# Interface changes in a minibinder against PCu(A)C

The target was the bacterial copper chaperone PCu(A)C.

Target sequence: MKRRWMMVLLAAALTGAAAQATAEQAPMGVSLERPWARASIGTSRPAAAYLTIINRGLEPARLVDITTPLAGRAEVHLTVKTDNVMRMEQVERLDVPPGGRVVFEPGGLHIMLLDLRQPLTKGGTLPLTLRFSGGGSIDASVPVFGPGARGPDR

Starting binder sequence: MKSFEVELKITDDDIAILAKFKGRGGSKDELLEAYINALTEQHTISDDTIIAIYDYFDEFLDDIEEQ

All structures and outcomes described here were predicted by computation, and none was measured in an experiment.

## 1. E5D+D55E

With E5D+D55E, predicted binding was essentially unaffected. On the binder's strand, Glu5 had lain against target Val85 and Arg87, while the shorter Asp5 reached only Val85. In binder helix 3, Glu55 kept the hydrogen bonds that Asp55 had made to target Tyr50 and the Gly107 backbone, but lost the salt bridge to target Arg38. The starting design remained the current lead.

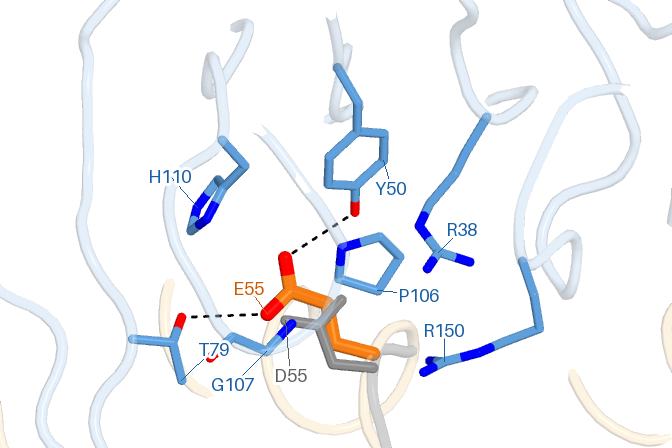
D55E beside target Arg38, Tyr50 and Gly107, with the old side chain gray, the new one orange and target residues blue. Throughout, dashed lines are the polar contacts of just the one model drawn; the text counts only contacts that most of the models share.

## 2. V6A+D55E

For V6A+D55E, the computed binding call was about unchanged from the current lead, which stayed in place. Binder Ala6 preserved the backbone hydrogen bond to target Met86 but gave up valine's packing against target Met86 and Met88. Binder Glu55 again lacked the salt bridge, although new hydrogen bonds to target Thr79 and His110 may have compensated.

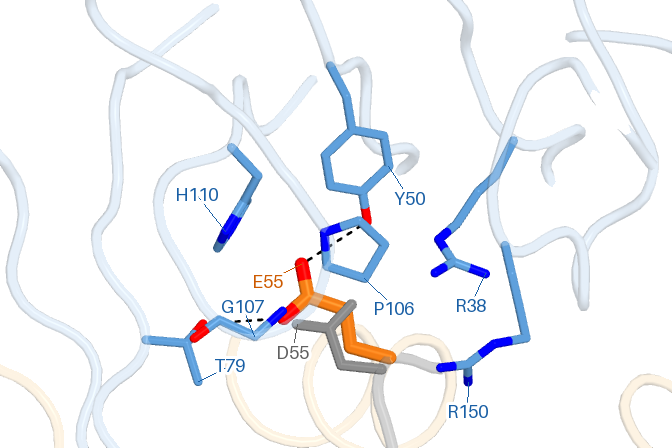
D55E among target Arg38, Tyr50, Thr79 and His110.

## 3. D29L+T49W

The D29L+T49W candidate was dropped, as it was predicted to bind far worse. In binder helix 2, Asp29 had rested on target Gly146 and Pro147 and hydrogen-bonded to the Gly148 backbone, which a leucine side chain cannot do. Binder Thr49, in helix 3, had only grazed target Met88. The new complex could not be modelled reliably, so the cause remained unclear.

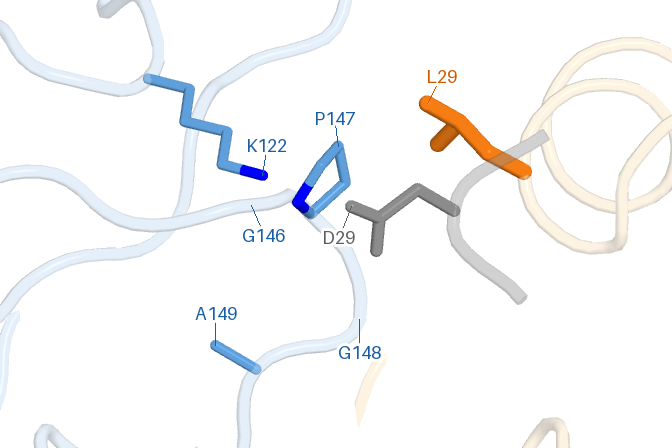
D29L near target Lys122, Gly146, Pro147 and Gly148.

## 4. V6A+L8Y

Upon V6A+L8Y, the complex was predicted to form more readily. Previously, binder Phe4, Val6 and Leu8 had paired backbone to backbone with target Met88, Met86 and Asn84, respectively. The strand now slid by two residues, so that binder Ala6 paired with target Met88, and binder Tyr8 paired with and lay against target Met86. Binder Glu7 also gained a salt bridge to target Arg87.

The new register plausibly explained the gain, though neither change was isolated. Both were carried into the current lead.

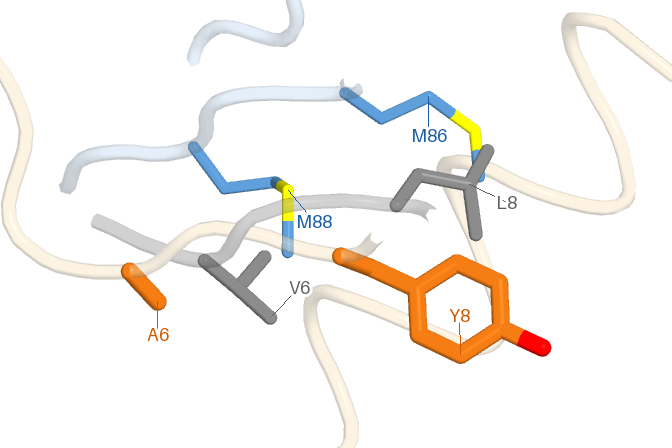
V6A+L8Y beside target Met86 and Met88, with the old binder laid onto the new pose.

## 5. I36E+Y56H

The I36E+Y56H candidate was expected to bind far less tightly than the current lead and was set aside. In binder helix 2, Glu36 formed a salt bridge with target Arg45 but lost isoleucine's contact with target Ile41. In helix 3, His56 still touched target Lys81 and Met86, but lacked tyrosine's reach to Thr79 and Gly107 and its hydrogen bond to the Lys81 backbone. The added charge pair apparently could not offset these losses.

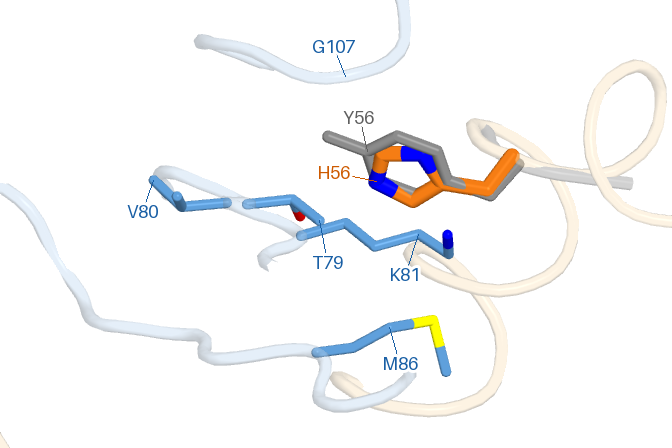
Y56H beside target Thr79, Lys81, Met86 and Gly107.

## 6. D55E

With D55E alone, predicted binding suffered, and the current lead kept Asp55. Glutamate still hydrogen-bonded to target Tyr50 and Gly107, but target Arg38 lost both its salt bridge and its hydrogen bond to the backbone of binder Tyr54. The extra methylene probably misplaced the charge. Candidates 1 and 2 had tolerated this change, so its cost seemed to depend on the rest of the binder.

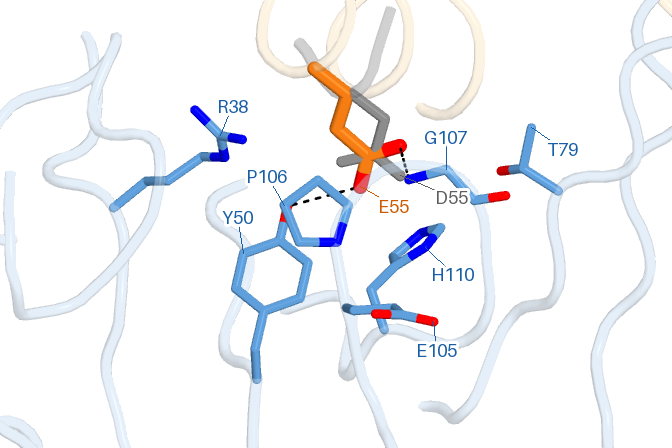
D55E with target Arg38, Tyr50, Pro106 and Gly107.

## 7. F4N+I51L

For F4N+I51L, the computed binding call was much weaker than for the current lead, and neither change was kept. In the binder's opening loop, Phe4 had touched target Val80, Arg87 and Met88, whereas Asn4 found no lasting partner. In helix 3, Leu51 retained target Pro46 and Met112 but lost isoleucine's contacts with Ala47, Ala48 and His110. The missing ring, the different branching or both could have been responsible.

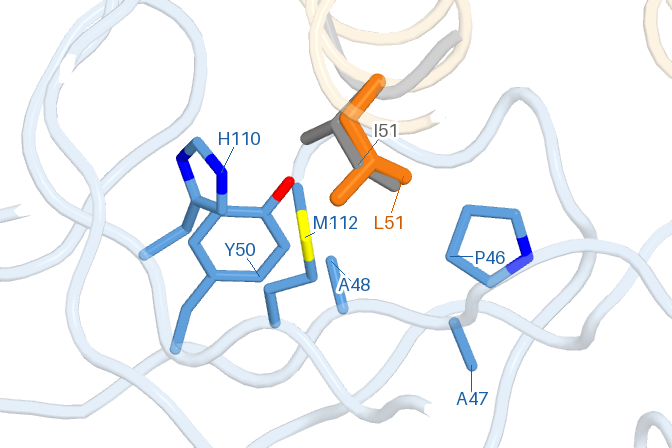
I51L against target Pro46, Ala47, Ala48, His110 and Met112.

## 8. L32A

The L32A candidate was a keeper, predicted to bind better, and became the current lead. In binder helix 2, Ala32 touched target Pro147 just as leucine had. Nearby, binder Asp29 gained a salt bridge to target Lys122, and binder Tyr54 traded contact with target Ile41 for Pro147, while losing its backbone hydrogen bond to target Arg38. The smaller side chain may have let the helix settle more comfortably against the target's loop.

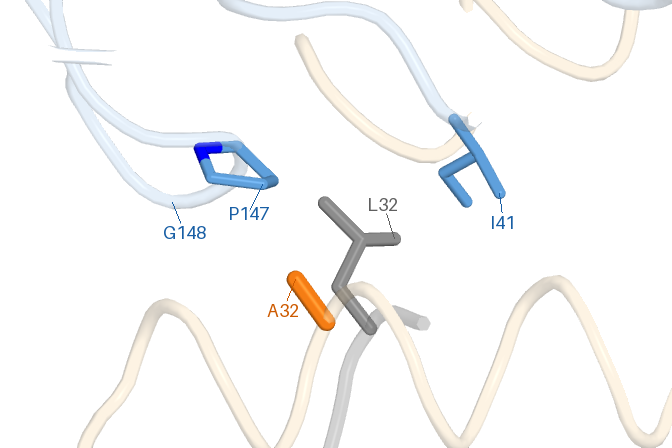
L32A near target Ile41, Pro147 and Gly148.

## 9. Y8R

Upon Y8R, the modelled complex formed far less readily, so tyrosine stayed. Binder Arg8 still touched target Met86 but no longer paired with its backbone. Binder Ile10 also lost its backbone hydrogen bond to target Asn84 and its packing against Met86. This suggested that a flexible, charged side chain held this end of the strand less well than an aromatic ring.

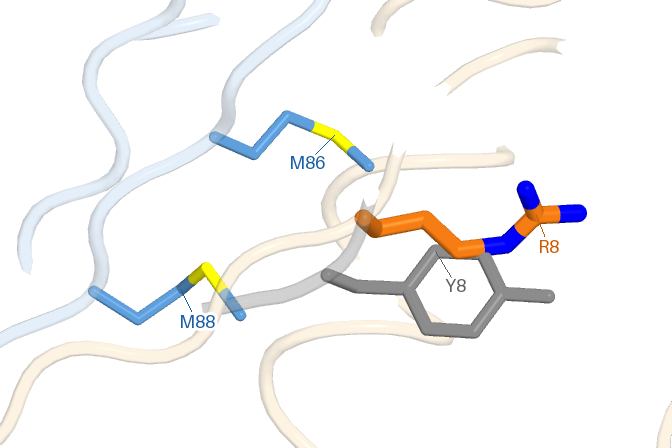
Y8R beside target Met86 and Met88.

## 10. D55E

With D55E, now in the Ala32 background, predicted binding suffered and the change was discarded. Binder Glu55 added hydrogen bonds to target His110 and, through its backbone, Arg150, but forfeited the salt bridge to target Arg38. Here, extra hydrogen bonds seemed a poor exchange for a well-placed charge pair.

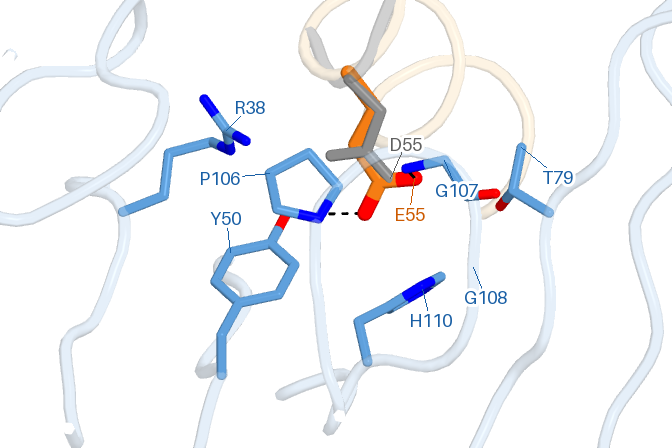
D55E surrounded by target Arg38, Tyr50, Gly107 and His110.

## 11. F4T+T40D

The F4T+T40D candidate was expected to bind about as well as the current lead and did not replace it. Binder position 4 only brushed the target around Met88 and Glu89 with either residue. In helix 2, Asp40 replaced threonine's hydrogen bond to target Arg45 with a salt bridge. Any benefit may have been cancelled as binder Glu5 approached the like-charged target Glu89.

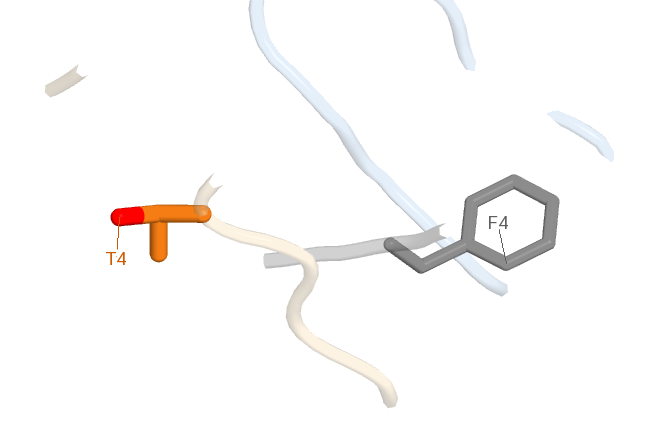
F4T with the old binder laid onto the new pose and no target residue close enough to draw.

## 12. A52L

For A52L, the computed binding call was far weaker than for the current lead, which kept alanine. In binder helix 3, Ala52 had sat against target Met86 and Met88, and leucine additionally reached Thr79 and Arg87. However, binder Ile10 lost its backbone bond to target Asn84 and its contact with Met86. The added bulk probably wedged the paired strands apart.

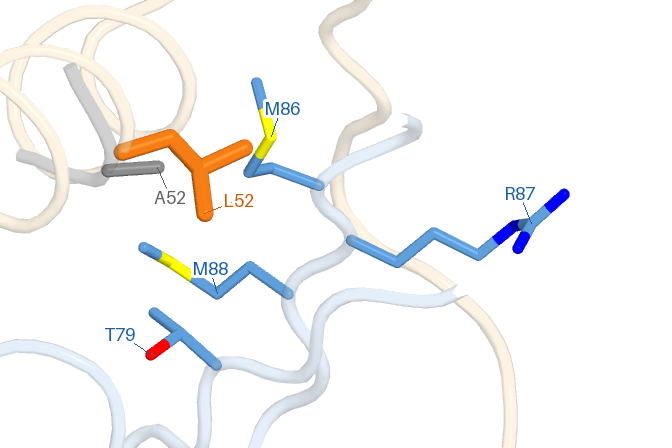
A52L against target Thr79, Met86, Arg87 and Met88.

## 13. F4T+D55E

The F4T+D55E candidate was dropped, with far worse predicted binding. Binder Thr4 gained a backbone hydrogen bond to target Gln90, but binder Glu55 lost the salt bridge to target Arg38, and binder Glu5 again neared target Glu89. That repulsion may have compounded the cost seen with D55E alone.

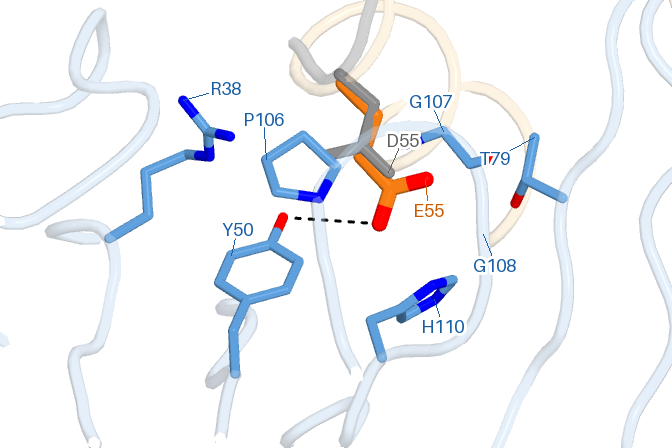
D55E near target Arg38, Tyr50, Pro106 and His110.

## 14. K9E+Y54L

Upon K9E+Y54L, the complex was predicted to form more readily, and both changes entered the current lead. On the binder's strand, Glu9 kept lysine's contact with target Val85 and added Asn84. In helix 3, Leu54 lay against target Arg38 and Ile41, where tyrosine had met Arg38 and Pro147. Leucine may have suited the aliphatic Ile41, but the contributions of the two changes could not be separated.

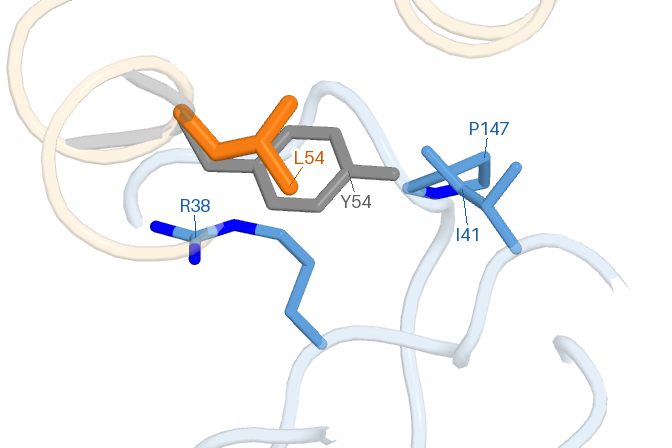
Y54L among target Arg38, Ile41 and Pro147.

## 15. K2N+S3D

The K2N+S3D candidate was expected to bind about as well as the current lead and was not adopted. A glancing contact with target Glu89 passed from binder Lys2 to Asp3, and Asn2 had no stable partner. This end of the binder appeared to contribute little.

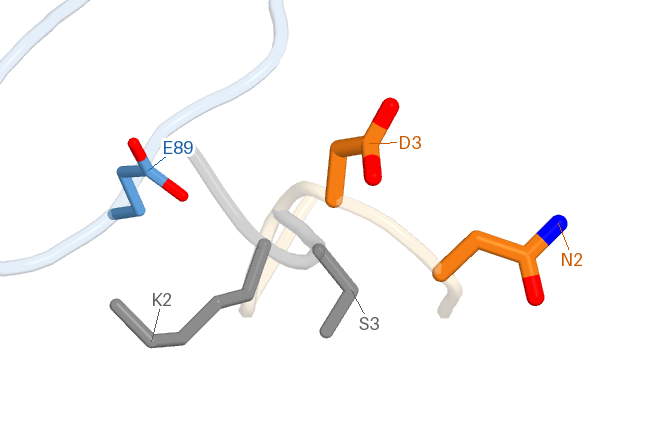
K2N+S3D near target Glu89, with the old binder laid onto the new pose.

## 16. A6V+A32L

With A6V+A32L, which restored two starting residues, predicted binding suffered greatly, so both alanines stayed. Binder Val6 gained packing against target Met88, as did binder Leu32 against target Pro147. Yet the salt bridges from binder Glu7 to target Arg87 and from binder Asp29 to target Lys122 disappeared, with binder Glu5 taking over the former. This agreed with the preference for a small residue 32 in candidate 8, although valine's share was unknown.

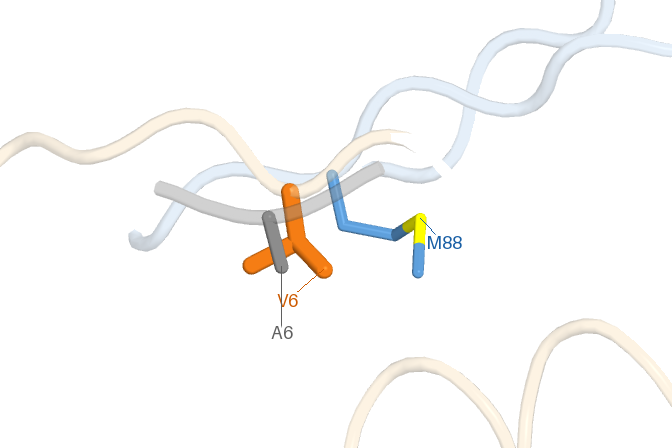
A6V beside target Met88.

## 17. A52L

For A52L, now alongside Glu9 and Leu54, the computed binding call was much weaker than for the current lead, and alanine was retained. Leucine again added contacts with target Thr79 and Arg87. This time binder Asp48 lost its hydrogen bond to target His77, and binder Asp55 its packing against target Gly107. Although the losses differed from those in candidate 12, both results pointed to crowding.

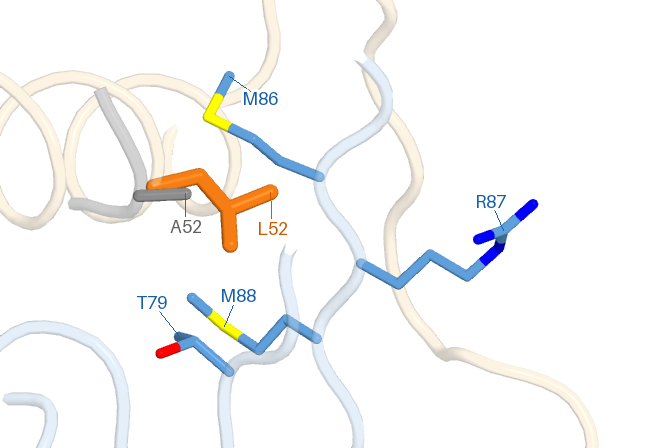
A52L among target Thr79, Met86, Arg87 and Met88.

## The final design and what the predictions favored

The best design was candidate 14, which carried V6A+L8Y+K9E+L32A+Y54L. Its interface was modelled with confidence, and it was predicted to bind far better than the starting design.

Final binder sequence: MKSFEAEYEITDDDIAILAKFKGRGGSKDELAEAYINALTEQHTISDDTIIAILDYFDEFLDDIEEQ

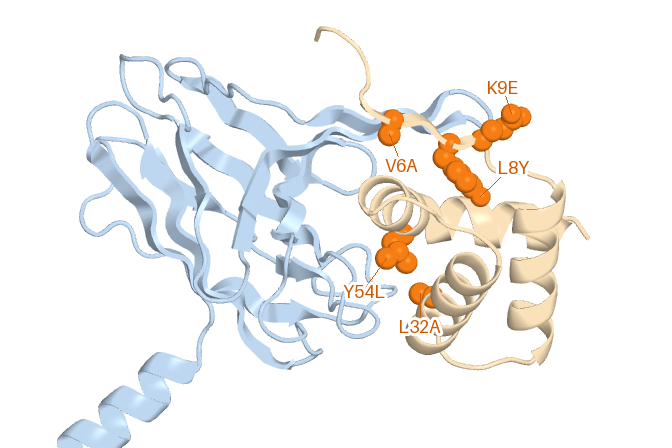
The whole final complex, with the target pale blue, the binder pale orange and side chains that differ from the start as orange spheres.

The predictions favored a binder strand whose residues 6, 8 and 10 paired with the backbone of target Met88, Met86 and Asn84. The preferred version had a small Ala6, an acidic Glu7 facing target Arg87 and an aromatic Tyr8 against target Met86. In helix 2, they favored a small residue 32, with Asp29 reaching target Lys122.

In helix 3, the preferences were a small Ala52 against the target's methionines and a short, acidic Asp55 bridging to target Arg38. Support for the binder's hydrophobic Ile36 and Leu54 at target Ile41, its branched Ile51 at target Pro46 and His110, and its aromatic Tyr56 at target Lys81 came only from paired changes, as did support for its Glu9.

In the binder, the predictions argued against arginine at 8, leucine at 32 or 52 and, once the strand had shifted, glutamate at 55. Added contacts at a changed residue did not improve predicted binding when they came at the expense of strand pairing or the salt bridge to target Arg38.